# Mutating a minibinder against a DNA glycosylase/AP lyase H2TH domain

The target is a DNA glycosylase/AP lyase H2TH DNA-binding domain-containing protein.

Target sequence: MRLRPRTLAADALLDQDVFAGVGNIIKNEVLFRIRVHPQSELGALPPRKLAELVTQAREYSFDFYNWKKAFVLKKHYQVHTRTICPRDGHLLTYRKQLGKAQRRAFFCEHCQRRYALDASLAEAS

Starting binder sequence: SEAERILRAALSKLAKARASGKLSSDEVIDLAMDIFKDYVRNNNFSKKMIKKLAKIADEFVDEQ

Predicted starting complex, target first:
């Protein structure tokens, strides 16, 4: 499994060869934390955002495990299966299937920036 | 409020369909999200009312 410049951030997070144990909940929540749109392309991420993605994949996984063990996991969801963005109050976008993995995506179109190698794709979001 | 009552009634129909085996948990969640968004988009609710309706939908989904 090789990551390419046009690989979506959402698909990269779900790639078990890259991020073992990162499932769809962690994918949605990490992208919200770092303010990255799930259809962002890895080759278009600023170096700081790529570093945040790697760091939060690990940090959120630790939080996820502890919250699940304490039976408070759902209380900590910020976007996964939520209806409005906790940062700005806008309706979250729900996609029943997104990316090559075709998993459910929950994200805020207002605070999660879409980074794309083609500027027209970024504007279309 | 009337808005809250209407949303709860629509969601209750989904819960009954799941309980009877007509819908899976995932299908109920998908439909609940669609119902919430359509209801809010088709009405000019205040931000305060939208937060109340969102809490109802979020809590419903958490129970599925």
């Amino acid at each position: 499994m090789r990551l390419r410049p046009r690989t979506l951030a959402a698909d990269a997070l779900l790639d078990q060869d890259v991020f073992a144990g990162v499932g769809n909940i962690i994918k949605n929540e990490v992208l919200f934390r770092i303010r990255v749109h799930p259809q962002s392309e890895l080759g278009a991420l600023p170096p700081r955002k790529l570093a945040e993605l790697v760091t939060q994949a690990r940090e959120y996984s630790f939080d996820f495990y502890n919250w699940k063990k304490a039976f408070v996991l759902k209380k900590h969801y910020q976007v996964h299966t939520r209806t409005i963005c906790p940062r700005d109050g806008h309706l979250l976008t729900y996609r029943k299937q997104l990316g090559k993995a075709q998993r459910r995506a929950f994200f805020c179109e207002h605070c999660q920036r879409r980074y794309a190698l083609d500027a027209s794709l970024a504007e279309a979001s | 409020s009337e808005a809250e009552r209407i949303l709860r009634a629509a969601l209750s129909k989904l819960a009954k369909a799941r309980a009877s085996g007509k819908l899976s948990s995932d299908e109920v969640i998908d439909l609940a999200m669609d119902i919430f968004k359509d209801y809010v988009r088709n009405n000019n609710f205040s931000k305060k009312m939208i937060k109340k309706l969102a809490k109802i939908a979020d809590e419903f989904v958490d129970e599925q």

Every structure and every effect on binding described here is a computed estimate, presumably sensible but not measured in an experiment.

## F36L and R41D

Q: The starting design is the first incumbent, the best design so far. What happens when its helix 2 receives the mutations F36L and R41D?

A: Predicted affinity decreases sharply. In the incumbent, binder Phe36 rests against the target's loop residues Thr83, Ile84 and Leu91, while binder Arg41 only grazes Leu91. The variant cannot be placed reliably on the target, so the cost of losing the ring cannot be separated from that of reversing the charge.

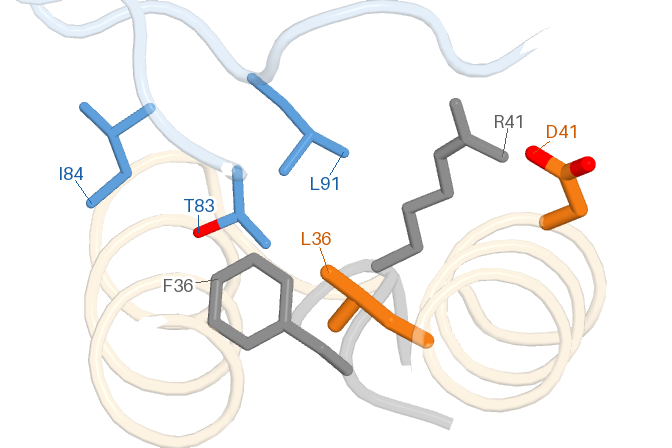
F36L and R41D near target Thr83, Ile84 and Leu91, with old side chains in gray, new ones in orange and target residues in blue. In every panel, a dashed line is a polar contact in that particular model; the text goes by what most predictions agree on, which may be fewer bonds.

## A54S

Q: What does A54S, in the binder's helix 3, do?

A: It is expected to enhance affinity. Ala54 lies against target Ile84; serine keeps that contact and adds a hydrogen bond to target Thr83. The gain probably comes from a hydroxyl small enough to fit beside the loop and reach a polar partner. This variant becomes the incumbent, and Ser54 is carried forward.

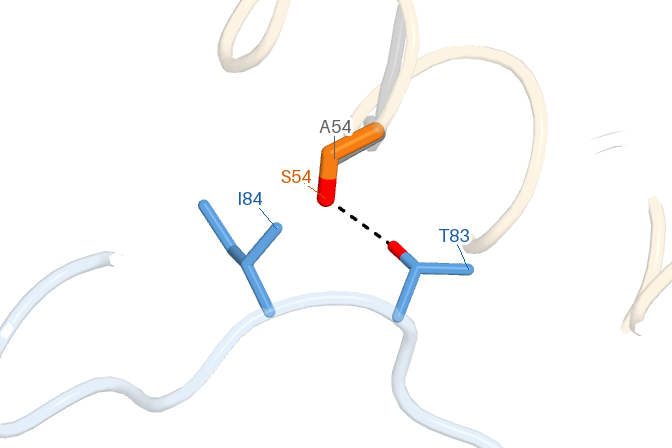
A54S beside target Thr83 and Ile84.

## D30N and D58E

Q: How does D30N in helix 2 fare together with D58E in helix 3?

A: The variant is predicted to bind more weakly. Binder Asp30 forms a salt bridge with target Arg104, hydrogen-bonds to Tyr94 and leans on Tyr94 and Lys96. Neutral Asn30 makes only hydrogen bonds, to Tyr94 and Arg104.

Binder Asp58 lies against target Arg82 and hydrogen-bonds to the backbone and side chain of Thr83. Glu58 keeps these contacts and adds a salt bridge with Arg82, while binder Met33 loses touch with target Thr81. The lost charge at 30 may outweigh the new bridge, but neither mutation is isolated.

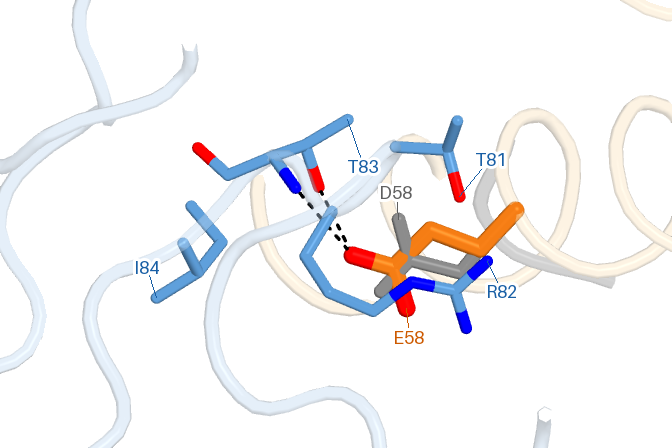
D58E with target Thr81, Arg82, Thr83 and Ile84.

## D30A and D58Y

Q: What if the same binder positions receive D30A and D58Y?

A: A large decrease in affinity is predicted, and no dependable complex emerges. Alanine cannot reproduce Asp30's bonds to target Arg104 and Tyr94, and tyrosine puts a bulky ring where Asp58 bonds to target Thr83. Either could be responsible.

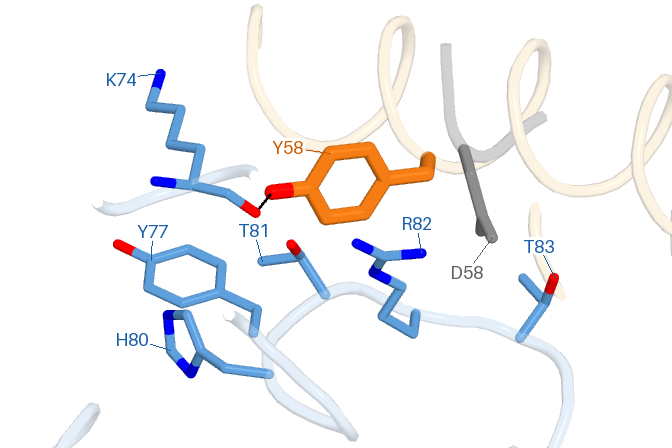
D58Y with target Lys74, Tyr77, His80, Thr81, Arg82 and Thr83.

## D62P

Q: What is the effect of D62P, near the end of the binder's helix 3?

A: It is expected to reduce affinity greatly. Asp62 forms a salt bridge with target Arg82 and sits against Lys74, in a target helix, hydrogen-bonding to it through its own backbone. Proline merely brushes Lys74. The backbone of binder Val61 now bonds to Lys74, but Asp58 loses its bond to the target's Thr83 backbone. Both the missing charge and proline's tendency to distort helices may contribute.

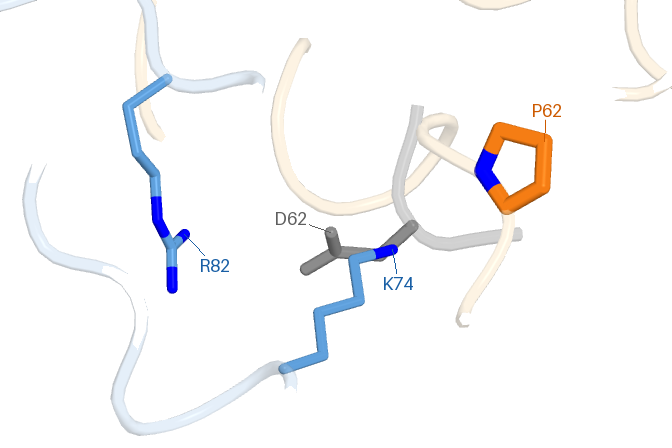
D62P beside target Lys74 and Arg82.

## F36V

Q: How does the binder respond to F36V in helix 2?

A: Predicted affinity decreases steeply. The incumbent's Phe36 spans target Thr83 and Leu91, whereas valine reaches only Thr83. Being hydrophobic is apparently not enough here, since the side chain also has to cover the distance to Leu91.

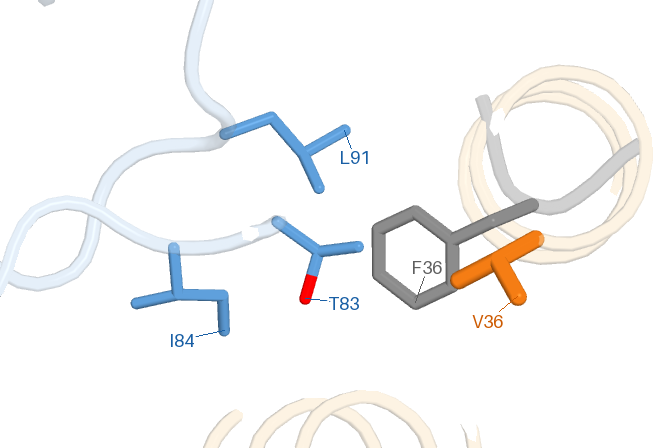
F36V with target Thr83, Ile84 and Leu91.

## F36Q and V61N

Q: What follows from F36Q in helix 2 combined with V61N in helix 3?

A: Much weaker binding is predicted, with no trustworthy binding position. Binder Phe36 normally covers target Thr83 and Leu91, and Val61 nestles against Thr81. Both become polar amides, which probably suit these nonpolar contacts poorly, though their separate effects are unknown.

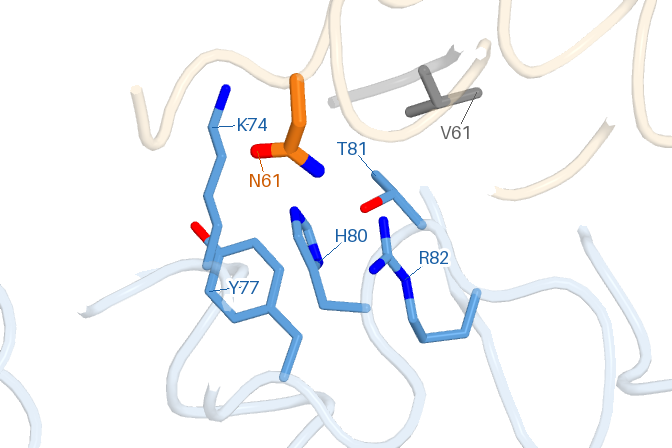
V61N laid onto the incumbent's pose, with target Lys74, Tyr77, His80, Thr81 and Arg82.

## D62L

Q: What does D62L do at the end of helix 3?

A: The variant is predicted to bind far more weakly. Leu62 still lies against target Lys74, but the hydrogen bond to it and the salt bridge with Arg82 are gone. Leucine is comfortable in helices, so this result points to the value of an acid beside the two basic target residues.

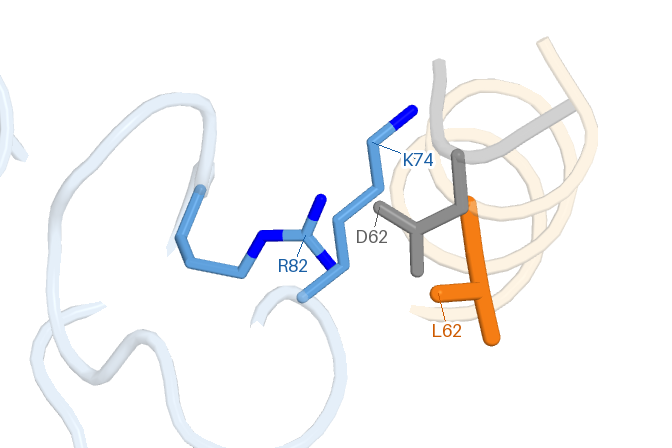
D62L beside target Lys74 and Arg82.

## F36M and D58E

Q: How do F36M in helix 2 and D58E in helix 3 perform as a pair?

A: Together they are expected to reduce affinity severely. Met36 hardly reaches target Thr83 and gives up phenylalanine's contact with Leu91. Glu58 repeats aspartate's contacts with target Arg82 and Thr83, this time without a salt bridge. The visible loss is at binder position 36, but the pair cannot show how the cost divides.

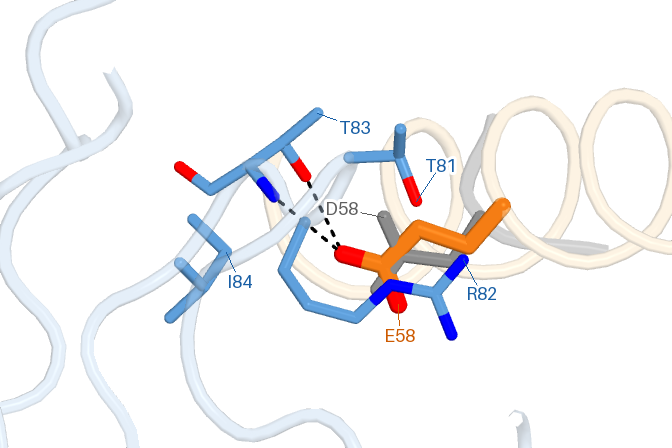
D58E with target Thr81, Arg82, Thr83 and Ile84.

## V40T and K51R

Q: What comes of V40T in helix 2 with K51R in helix 3?

A: Predicted affinity decreases by a wide margin. Binder Val40 sits against target Leu91, which the more polar threonine only skims. Arg51, like the lysine it replaces, has marginal contact with target Ile84, and binder Met33 slips off Thr81. Poorer nonpolar contact may matter, although these modest changes do not fully explain so large a drop.

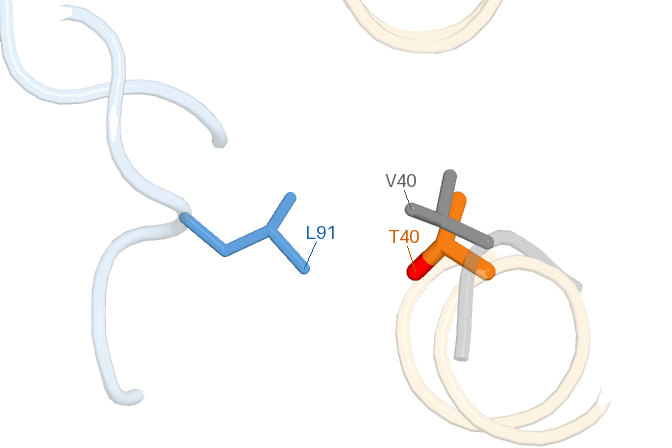
V40T beside target Leu91.

## R41N and D58G

Q: How does the binder fare with R41N in helix 2 and D58G in helix 3?

A: It is predicted to bind much more weakly, and its placement becomes uncertain. Arg41 has little contact with target Leu91 to lose. Glycine, however, removes the side chain that engages target Arg82 and Thr83 and may loosen the helix, making D58G the likelier, though unproven, cause.

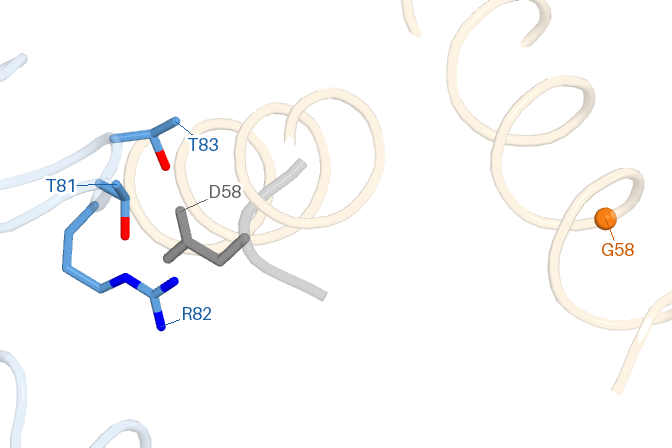
D58G laid onto the incumbent's pose, with target Thr81, Arg82 and Thr83.

## D58E and D62N

Q: What happens when helix 3 carries both D58E and D62N?

A: Predicted affinity decreases greatly, and no convincing complex forms. Glu58 keeps an acid for the site by target Arg82 and Thr83, but Asn62 lacks the charge that pairs Asp62 with Arg82. That fits the D62L result, without excluding a contribution from D58E.

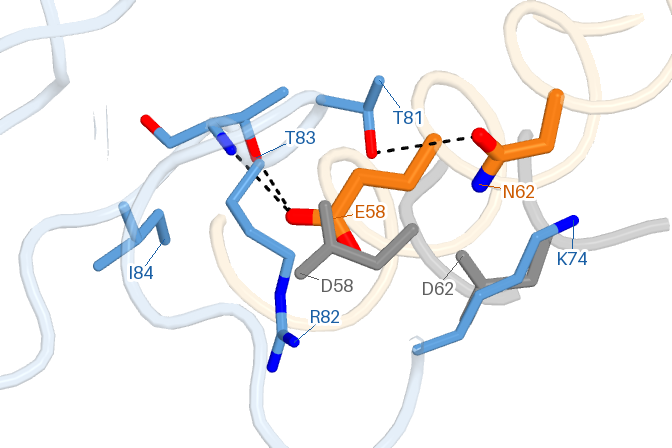
D58E and D62N with target Lys74, Thr81, Arg82, Thr83 and Ile84.

## D62W

Q: What is the outcome of D62W in helix 3?

A: This mutation is expected to reduce affinity drastically, leaving the binder without a reliable position. Tryptophan offers a broad surface but cannot replace Asp62's salt bridge with target Arg82. As with proline and leucine, losing the negative charge near Arg82 and Lys74 is a plausible cause.

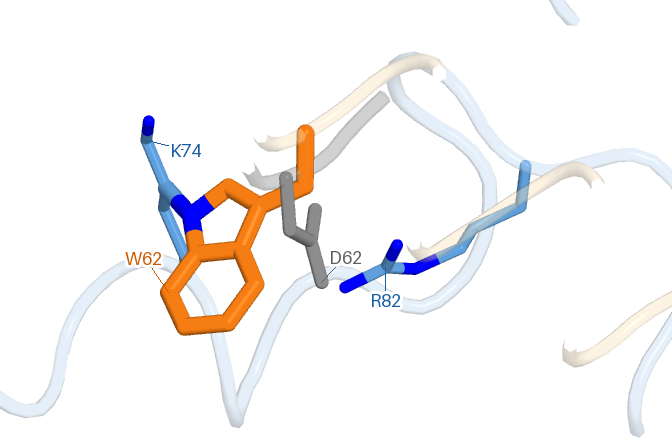
D62W beside target Lys74 and Arg82.

## D30S and F36Y

Q: What do D30S and F36Y do together in helix 2?

A: The variant is predicted to bind far more weakly. Tyr36 preserves the ring's contacts with target Thr83 and Leu91, but Ser30 only rests against Tyr94, losing aspartate's hydrogen bond, its Lys96 contact and its salt bridge with Arg104.

The neighbors shift too. Binder Asp26 trades its own Arg104 bridge for contact with Lys96, Met33 leaves Thr81 and Val40 leaves Leu91, while binder Ile29 meets Tyr94 and Lys37 meets Leu91. Leaving target Arg104 without these acidic partners probably hurts, though tyrosine's hydroxyl may also play a part.

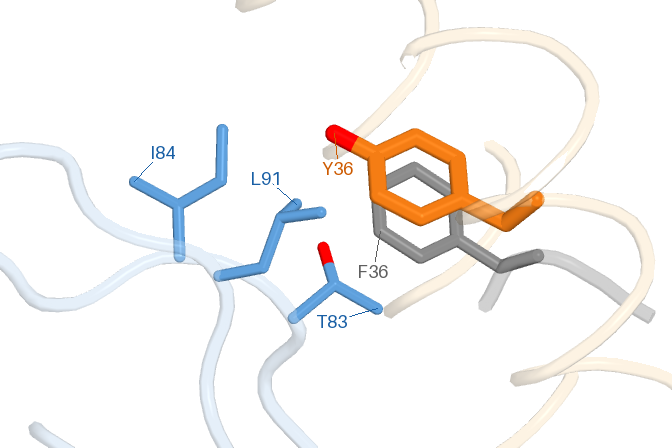
F36Y with target Thr83, Ile84 and Leu91.

## A57S and D58W

Q: What results from the adjacent helix 3 mutations A57S and D58W?

A: A steep decrease in affinity is predicted, and the modelled complex is unreliable. Binder Ala57 makes only glancing contact with target Thr83, whereas Asp58 hydrogen-bonds to it. The large ring at 58 looks the more disruptive change, but the pair does not establish that.

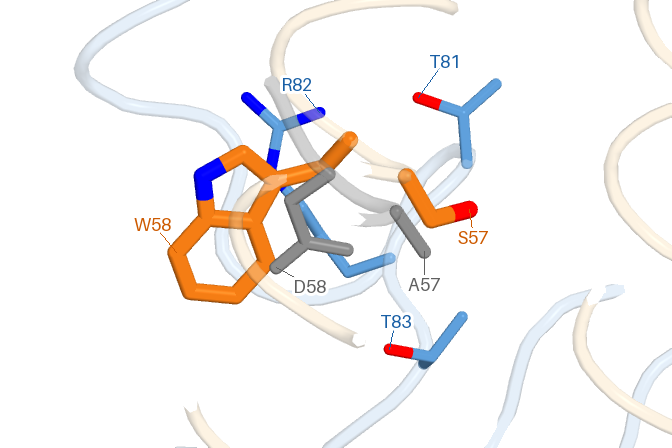
D58W and A57S with target Thr81, Arg82 and Thr83.

## D58W

Q: What does D58W do alone?

A: Predicted affinity again decreases sharply, with no credible placement, so the loss does not require A57S. Tryptophan probably cannot reproduce the carboxylate's bonds to target Thr83 and may crowd the loop. The tyrosine and glycine variants are also consistent with a need for an acid at binder position 58.

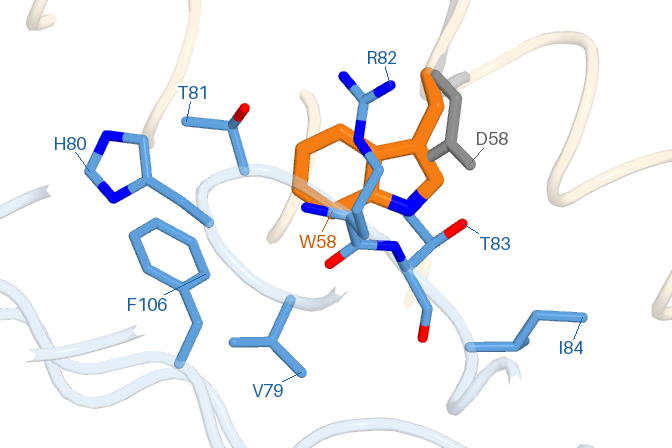
D58W laid onto the incumbent's pose, with target Val79, His80, Thr81, Arg82, Thr83, Ile84 and Phe106.

## V61D and D62N

Q: How do V61D and D62N, at the end of helix 3, affect the binder?

A: They are expected to reduce affinity heavily, and no dependable arrangement is found. The pair moves the negative charge back by one residue, replacing Val61's nonpolar contact with target Thr81 and removing the acid that pairs with Arg82. Neighboring helix positions point in different directions, so preserving net charge need not preserve a salt bridge.

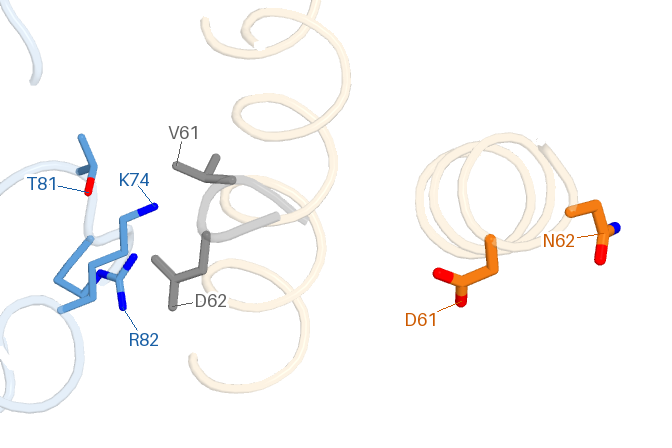
V61D and D62N laid onto the incumbent's pose, with target Lys74, Thr81 and Arg82.

## F36M

Q: What does F36M in helix 2 do alone?

A: The variant is predicted to bind more weakly. Met36 contacts target Thr83 but, like valine, misses Leu91, suggesting that a flexible chain covers this patch less well than a ring. The decrease is milder than with F36M and D58E together, so Glu58 appears to be no help in that setting.

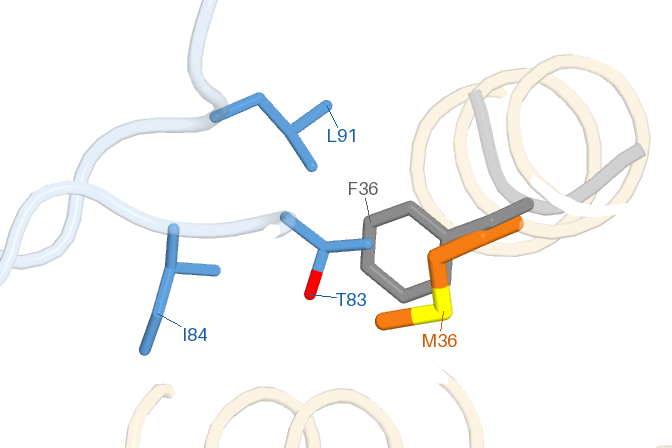
F36M with target Thr83, Ile84 and Leu91.

## K37Y and D58E

Q: What happens when K37Y in helix 2 accompanies D58E in helix 3?

A: Predicted affinity increases. The incumbent's Lys37 has no consistent contact with the target. Tyr37 settles against target Leu91 and the strand residues Tyr94 and Phe106, and hydrogen-bonds to the Arg82 backbone. Glu58 keeps the hydrogen bonds to target Thr83, lies closer against it and adds a salt bridge with Arg82.

Elsewhere, binder Ile29 gains contact with target Thr81, Asp30 leans on Arg104 and Asp34 bonds to Tyr94. The Asp26 bridge to Arg104, the Asp30 bond to Tyr94 and the Met33 contact with Thr83 are lost. Tyrosine's ring and hydroxyl plausibly drive the gain, since the other variants with D58E all lose predicted affinity, but neither mutation is tested alone. Both are carried forward in the new incumbent.

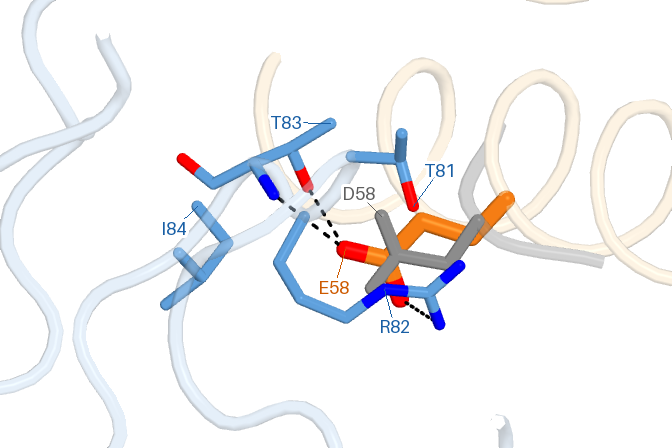
D58E with target Thr81, Arg82, Thr83 and Ile84.

## The resulting design

The best design overall carries K37Y, A54S and D58E. It is predicted to bind far more tightly than the starting design, and its interface is modelled with confidence.

Final binder sequence: SEAERILRAALSKLAKARASGKLSSDEVIDLAMDIFYDYVRNNNFSKKMIKKLSKIAEEFVDEQ

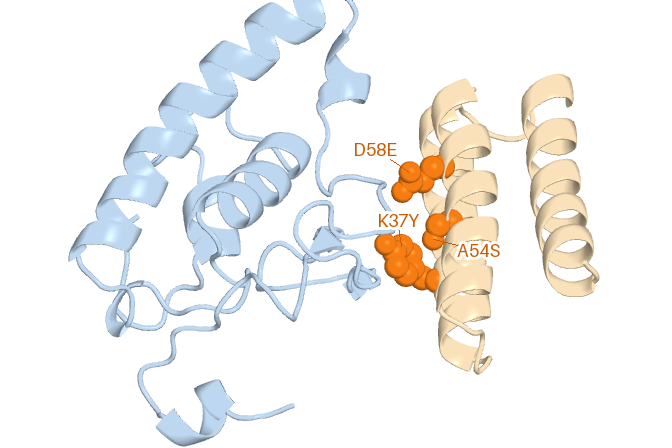
The final complex, with the target in pale blue, the binder in pale orange and side chains that differ from the start as orange spheres.

## What this target wants from a binder

On the binder's helix 2, the predictions favor large hydrophobic side chains flanked by acids. Phe36 covers target Thr83 and Leu91, Met33 meets Thr81, Tyr94 and Phe106, and Tyr37 combines ring contacts with a hydrogen bond to the Arg82 backbone. Binder Asp30 and Asp34 pair with target Arg104.

On helix 3, they favor polar groups that engage the target's Arg82 and Thr83: a small hydroxyl at 54, an acid at 58 and aspartate at 62. Glutamate at 58 is favored only in the variant that also has Tyr37.

They disfavor valine or methionine at binder position 36, tryptophan at 58, and proline, leucine or tryptophan at 62. With less certainty, because the evidence comes from paired mutations, they also argue against removing the charge at 30, placing glycine or tyrosine at 58, and making Val40 or Val61 polar.